The target is a glutaredoxin domain-containing protein from Oceanobacillus.

Target sequence: MDNYDVIIYVSDNNQYCTKVVNLVKKYDVTYKIKNVTQNRDYMTEMQKKGVYGTPAMFVKGEKLSILGFQKERIHHTLRKVEN

Starting antibody Fv, numbered sequentially along each chain: VH: EVQLVQSGAEVKKPGASVKVSCKASGYTSIVNQMYWVRQAPGQGLEWIGEIDFSDLVTNFNEKFKSRATLTVDTSTSTAYLELSSLRSEDTAVYYCARGPSFAYWGQGTLVTVSS VL: DIQMTQSPSSLSASVGDRVTITCKASQNIEGDLAWFQQKPGKAPKGLIRSADTLVSGVPSRFSGSGSGTDFTLTISSLQPEDFATYYCQQYDSSSRTFGQGTKVEIK

Modelled complex:
């Protein structure tokens, strides 16, 4: 997680990635967006975490990633960690 | 603490452009979103647009979309608003603000557009 | 475009009063609403985000409530430093819209 509350893996031309990113931007959290289409090292990094699709969201203090646009789950999780 | 320091006041003629800077300083905090808001004399607040330092995506108030450009220089932690084709109704104080909490605002930059 | 209407446009109150300002959205914005305070000659200051979440460092006499279209800012016991103009802002879509402001003046 480095210094970020949230890490989001995204790919190009995926409207669900756009939806997840836009949702996260509404919360008072720090985030890093890692585009796996533009940087293959991010693809490898994500796969080493056991995730093989985008969007994939990792939240500080949470054991499980959030895959896809799970609006209510993202809201609930981010409300717990926002400043 | 993050402080936002804006460039100084500008006087412009109609048809010109202005570029306002907003430098973030202080602790090494992650700045994701920078917002631009203006306020004409005696008027309320008007959102111009926003830029995200992480993905460089911009969103604009449709009113300004054709005339406003938002950029960032991540090496200096500085955001820029450029507004072109200025009119007298663009006379306002222009603010930058760090979102989404809006706890940190620049001091404002007065831009005066007069014939 | 989402329009935000504040009520009242101004009010007069005394120190110690409970003050309530309302904000109505032209469509459902869920909880994507912020409140701001501005004093003359100064930059605005964030008070509340997500309709009910106090920004760090803001006194606890400020609170926010509401969801959907109807939102309220409450100051439980007005202090001398609270005489200012208050704005709501929606941020539900890719655009942001401020209300027209509510001026809180000393009675």
């Amino acid at each position: 997680m480095d210094n970020y509350d949230v890490i989001i893996y995204v790919s190009d031309n995926n409207q669900y990635c756009t939806k997840v990113v836009n949702l996260v931007k509404k919360y008072d959290v720090t985030y890093k967006i890692k585009n796996v289409t533009q940087n293959r090292d991010y693809m490898t990094e994500m796969q080493k975490k056991g995730v093989y699709g985008t969007p994939a969201m990792f939240v500080k203090g949470e054991k499980l990633s959030i895959l896809g646009f799970q609006k209510e789950r993202i809201h609930h999780t981010l409300r717990k960690v926002e400043n | 603490e993050v402080q936002l320091v804006q460039s100084g006041a500008e006087v412009k003629k109609p048809g010109a452009s202005v570029k306002v800077s907003c430098k973030a300083s202080g602790y090494t905090s992650i700045v994701n979103q920078m917002y631009w808001v203006r306020q004409a004399p005696g008027q309320g607040l008007e959102w111009i647009g926003e830029i995200d330092f992480s993905d460089l995506v911009t969103n604009f108030n449709e009113k300004f979309k054709s005339r406003a450009t938002l950029t960032v220089d991540t090496s200096t932690s500085t955001a820029y608003l450029e507004l072109s084709s200025l009119r007298s109704e663009d006379t306002a104080v222009y603010y930058c603000a760090r979102g989404p909490s809006f706890a940190y605002w620049g001091q404002g930059t007065l831009v005066t557009v007069s014939s | 475009d989402i329009q935000m209407t504040q009520s009242p446009s101004s009010l007069s109150a005394s120190v110690g009063d409970r003050v309530t300002i309302t904000c109505k959205a032209s469509q459902n914005i869920e909880g994507d609403l912020a409140w701001f305070q501005q004093k003359p000659g100064k930059a605005p200051k964030g008070l509340i985000r997500s309709a009910d979440t106090l920004v760090s460092g803001v006194p606890s006499r400020f609170s926010g409530s509401g969801s959907g279209t109807d939102f309220t800012l409450t100051i439980s016991s007005l202090q001398p430093e609270d005489f200012a103009t208050y704005y709501c802002q929606q941020y539900d879509s890719s655009s942001r819209t401020f209300g027209q402001g509510t001026k809180v003046e000393i009675k």

All structures and binding outcomes here were computed, and none came from an experiment.

The call for heavy-chain Q33R was that predicted binding went down. In CDR-H1, arginine kept the glutamine's contact with target K25, including a backbone hydrogen bond. However, heavy-chain D52 no longer rested against K25, heavy-chain S54 lost its hydrogen bond to target I33, and light-chain D32 eased away from target K26. The longer side chain may have displaced its neighbours. The starting design remained the template, the best design so far.

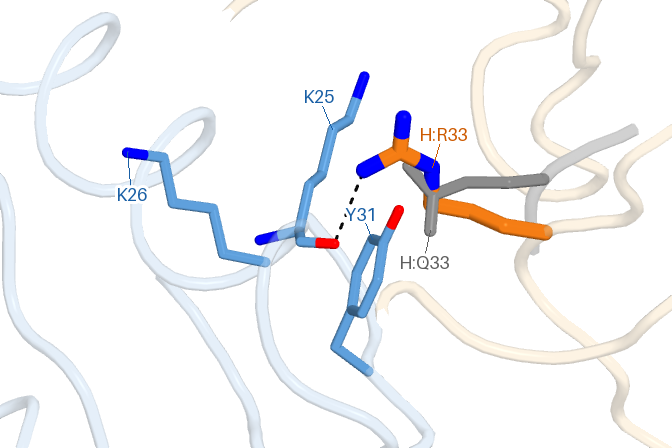
Heavy-chain Q33R beside target K25, K26 and Y31, with the old side chain gray, the new one orange and target residues blue. Only one of the repeated predictions is pictured each time, with dashes for its possible hydrogen bonds; the text goes by what most predictions agree on, which may be fewer bonds.

Binding was modelled for heavy-chain I30T/S54T, which neither helped nor hurt. In CDR-H1, isoleucine had touched target N3, Y4 and T30, whereas the smaller threonine reached only Y4. In CDR-H2, T54 stayed against target Y31 but lacked serine's hydrogen bond to the I33 backbone. Heavy-chain N32 also lost its bond to the Y31 backbone. These losses apparently cost little, and the template was kept.

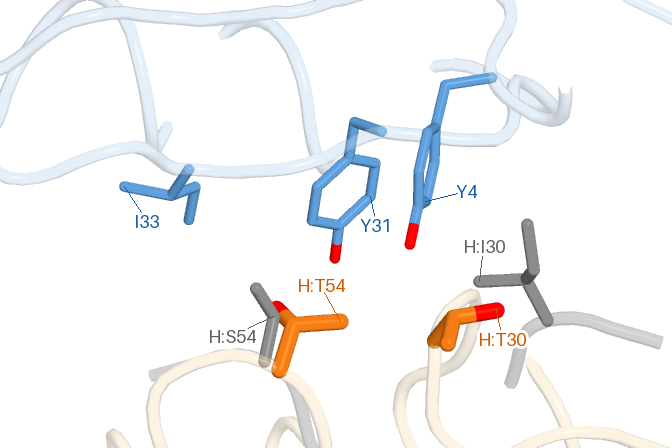
Heavy-chain I30T/S54T near target Y4, Y31 and I33, with the old binder laid onto the new pose.

On a quick pass, heavy-chain S54N/G99R seemed to help predicted binding. Asparagine kept the hydrogen bond to the target I33 backbone and leaned on I33 instead of Y31. In CDR-H3, glycine had made no lasting contact, but arginine hydrogen-bonded to the backbone of target K25 and K26. Exposed carbonyls at the end of a helix, as here, are natural partners for arginine.

Next door, heavy-chain P100 gained contact with target V29 and heavy-chain S101 bonded through its backbone to target D28, although heavy-chain Q33 lost its bond to K25. Neither change could be credited alone, and both entered the new template.

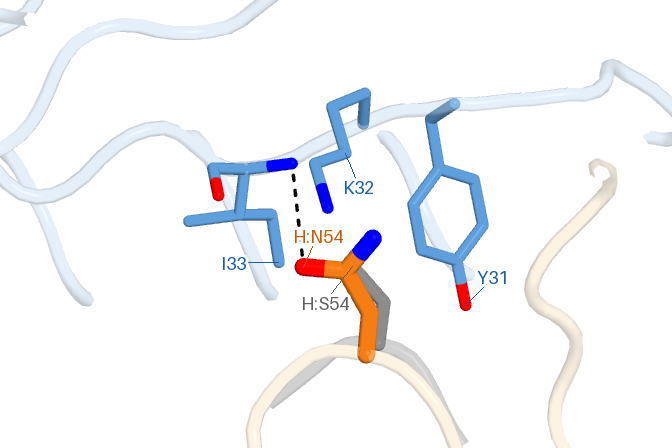
Heavy-chain S54N beside target Y31, K32 and I33.

For heavy-chain N54W, the prediction was weaker binding. Tryptophan spread over target Y4, Y31, K32 and I33, and traded the hydrogen bond to the I33 backbone for one to the Y31 backbone. More contact did not make a better design, perhaps because this strand edge suits a small polar group better than a bulky ring.

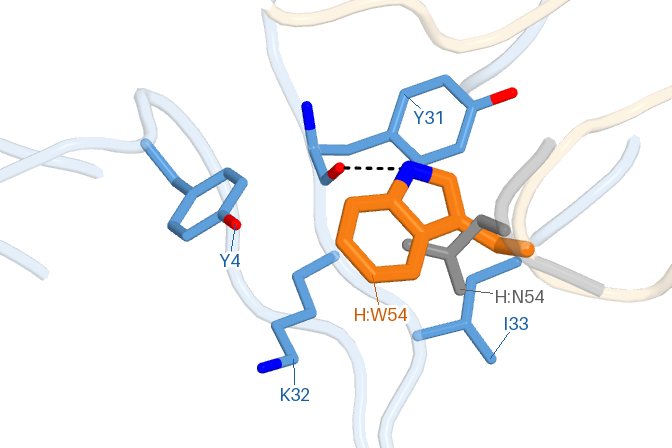
Heavy-chain N54W with target Y4, Y31, K32 and I33.

Binding was computed for heavy-chain Q33W, which hurt it. Glutamine only grazed target K25 and Y31 in this template, and tryptophan did no better. The contacts did not explain the decline, though arginine and tryptophan both faring poorly suggested limited room.

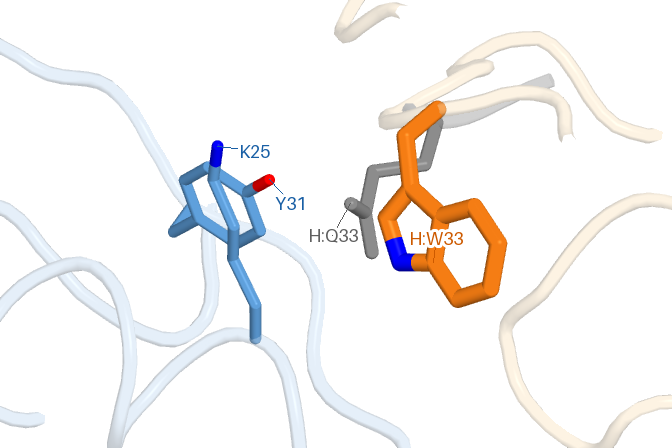
Heavy-chain Q33W near target K25 and Y31.

A first look at heavy-chain P100W with light-chain Y91A suggested a loss in predicted binding. Proline had lain against target D28 and V29, while tryptophan met only D28. In CDR-L3, alanine gave up the tyrosine's contact with target K26. Heavy-chain R99 also lost its bond to the K26 backbone, and light-chain R49 lost its contact and salt bridge with D28. Either change could have been responsible.

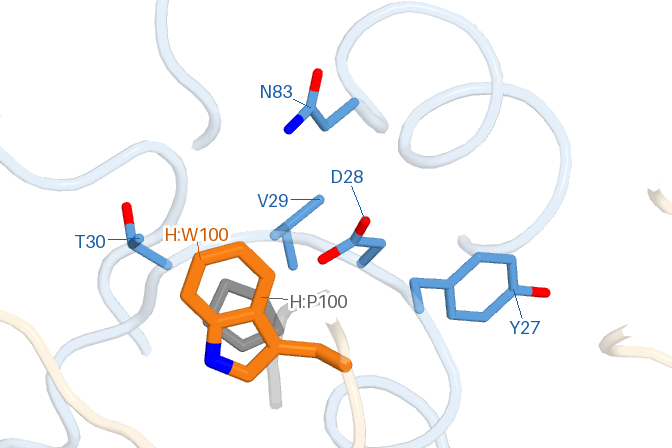
Heavy-chain P100W with target Y27, D28, V29, T30 and N83.

The computed call for light-chain Y91Q was that binding fell. Like alanine, glutamine failed to hold target K26. Also lost were the backbone hydrogen bond from light-chain D92 to K26, the bond from light-chain T53 to target R79, and the contact of heavy-chain P100 with target V29. Made alone, this change implicated the tyrosine, whose ring probably supports the lysine's hydrocarbon stem and steadies nearby loops.

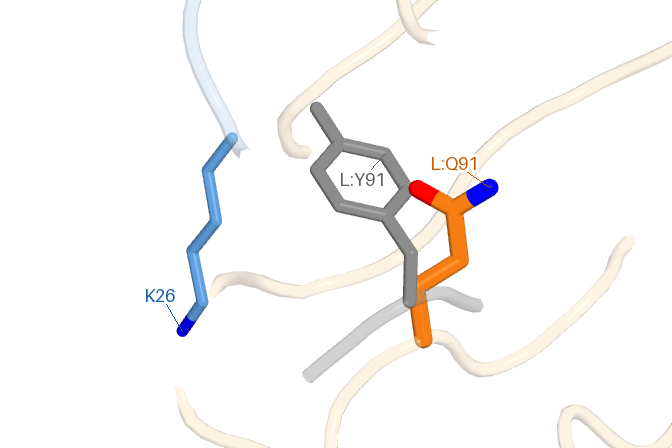
Light-chain Y91Q beside target K26.

Binding was modelled for heavy-chain R99E, which hurt it badly. The hydrogen bonds to the backbone of target K25 and K26 vanished, and glutamate merely brushed target D28. A carboxylate cannot donate hydrogen bonds to carbonyls, and its charge was probably unwelcome near both the helix end and the aspartate.

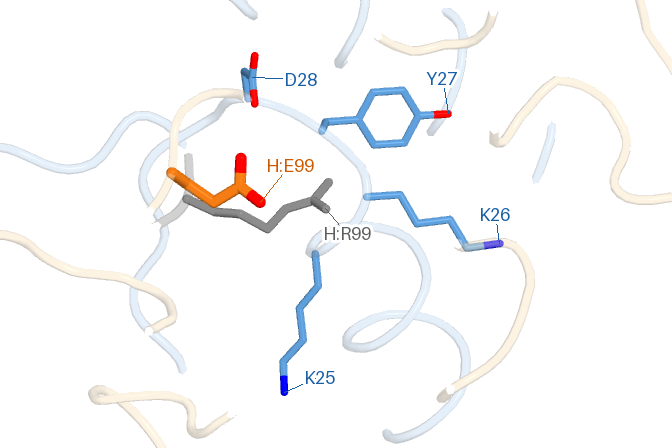
Heavy-chain R99E with target K25, K26, Y27 and D28.

At a glance, heavy-chain V31K/S101P appeared to weaken predicted binding. Lysine reached target Y4 and T30, where valine had made no stable contact. Proline, which has no backbone NH, lost serine's backbone hydrogen bond to target D28. Heavy-chain R99 gained a salt bridge with D28 but let go of the target K26 backbone, while heavy-chain I30 and P100 lost target T30 and V29, respectively. A disturbed CDR-H3 was plausible, but the variant did not separate the changes.

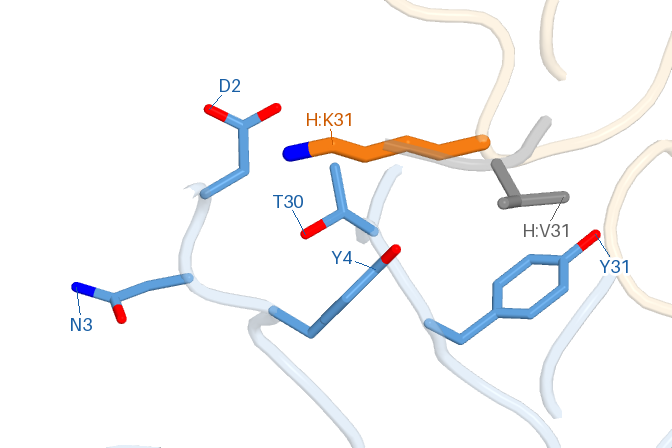
Heavy-chain V31K near target D2, N3, Y4, T30 and Y31.

The call for light-chain D92E was that predicted binding stayed flat. Glutamate kept the backbone hydrogen bond to target K26 but not aspartate's salt bridge to it. That bridge therefore seemed dispensable, and the template retained D92.

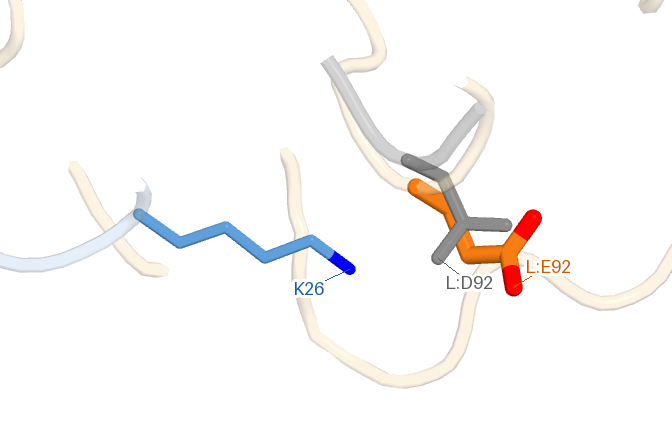
Light-chain D92E beside target K26.

Binding was computed for heavy-chain D55S, which lowered it sharply. This CDR-H2 aspartate had formed a salt bridge with target K25 and rested against target I33. Serine, short and uncharged, lost the bridge and scarcely reached I33. Unlike the ion pair lost in the previous variant, this one appeared central to the interface.

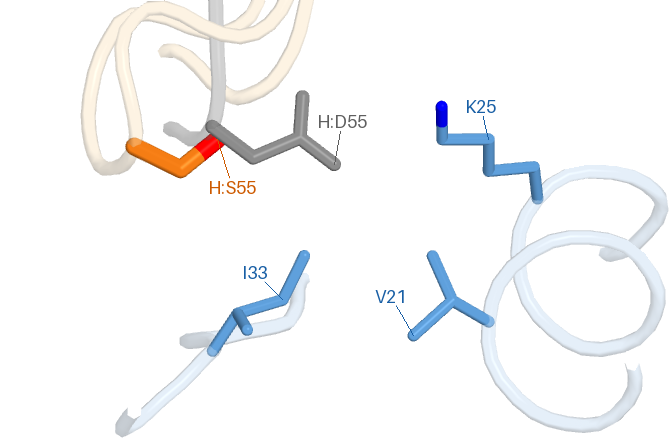
Heavy-chain D55S with target V21, K25 and I33.

On a quick pass, heavy-chain P100Y looked neutral for predicted binding. Tyrosine kept proline's contacts with target D28 and V29 and extended to T30 and N83. Heavy-chain S101 gained a hydrogen bond to target N83, while light-chain T53 lost its bond to target R79. Gains and losses may have cancelled, and proline stayed in the template.

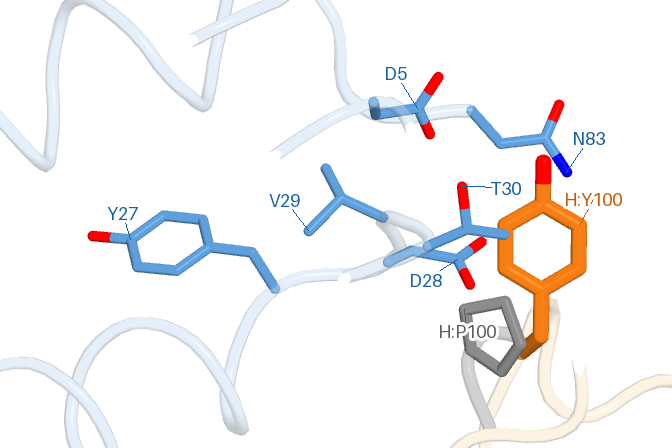
Heavy-chain P100Y with target D5, Y27, D28, V29, T30 and N83.

For heavy-chain S29F/Q33R, modelled binding was down. Neither serine nor phenylalanine at position 29 engaged the target. Arginine, replacing a loosely engaged glutamine, settled against target K25 and hydrogen-bonded to its backbone and to target Y31. Heavy-chain R99 also gained a salt bridge with target D28. These gains did not account for the result, although it agreed with the earlier outcome for Q33R alone.

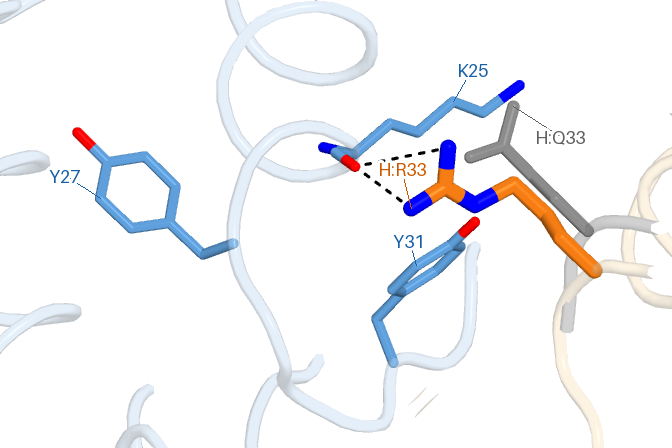
Heavy-chain Q33R with target K25, Y27 and Y31.

Binding was modelled for light-chain D32Y, which helped it. In CDR-L1, aspartate had touched target K26 and formed a salt bridge with it. Tyrosine gave up the bridge but lay against both K26 and target Y27, hydrogen-bonding to the latter. Heavy-chain R99 gained a bond to the Y27 backbone, though light-chain R49 came close to the similarly charged target R79. Covering the lysine stem and the neighbouring ring was apparently worth more than the ion pair. This variant became the template.

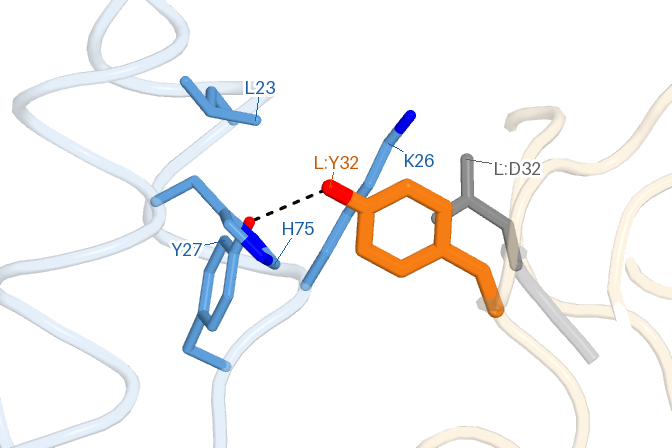
Light-chain D32Y with target L23, K26, Y27 and H75.

A first look at heavy-chain P100Q with light-chain Y32Q showed a steep drop in predicted binding. Proline had fitted against target D28, V29 and T30, whereas glutamine only skimmed D28 and V29. Light-chain Q32 still touched target K26 but lost Y27 altogether. The bonds from heavy-chain R99 to the Y27 backbone and from light-chain T53 to target R79 also went. New contact between heavy-chain Q33 and target K25, and relief of the R49–R79 charge pairing, did not compensate. Swapping rings for flexible side chains probably loosened the fit, though the share of each change was unknown.

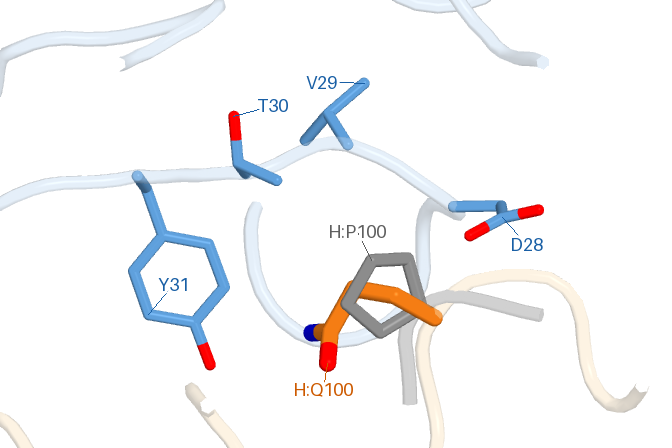
Heavy-chain P100Q near target D28, V29, T30 and Y31.

The best design overall carried heavy-chain S54N/G99R and light-chain D32Y. It had a confidently modelled interface and was predicted to bind far better than the starting antibody.

Final sequence: VH: EVQLVQSGAEVKKPGASVKVSCKASGYTSIVNQMYWVRQAPGQGLEWIGEIDFNDLVTNFNEKFKSRATLTVDTSTSTAYLELSSLRSEDTAVYYCARRPSFAYWGQGTLVTVSS VL: DIQMTQSPSSLSASVGDRVTITCKASQNIEGYLAWFQQKPGKAPKGLIRSADTLVSGVPSRFSGSGSGTDFTLTISSLQPEDFATYYCQQYDSSSRTFGQGTKVEIK

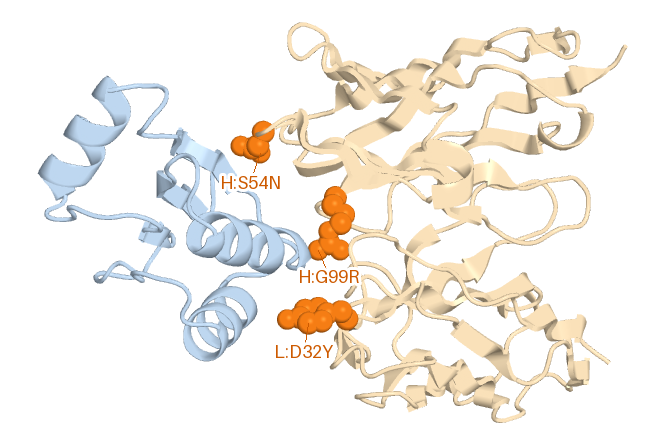
The whole final complex, with the target pale blue, the binder pale orange and side chains that differ from the start as orange spheres.

The predictions favored a binder that gripped the helix end at target K25 and K26 and followed the next loop to the Y31–I33 strand. K25 called for acidic partners, above all heavy-chain D55, with heavy-chain D52 alongside. K26 and Y27 were best served by aromatic rings, supplied by light-chain Y91 at K26 and Y32 across both, while individual salt bridges to K26 were expendable. The backbone there suited a long, positive hydrogen-bond donor at heavy-chain 99.

Along the loop and strand, the predictions supported proline or tyrosine at heavy-chain 100, serine at 101 and a small polar residue at 54. Light-chain E30, R49 and D52 formed outer salt bridges with target K71, D28/E82 and R79, respectively, but were never varied. The changes to avoid were an acid at heavy-chain 99, loss of the acid at 55, larger residues at 33, tryptophan at 54, and removal of the light-chain rings around K26. Added contacts alone were a poor guide to predicted binding.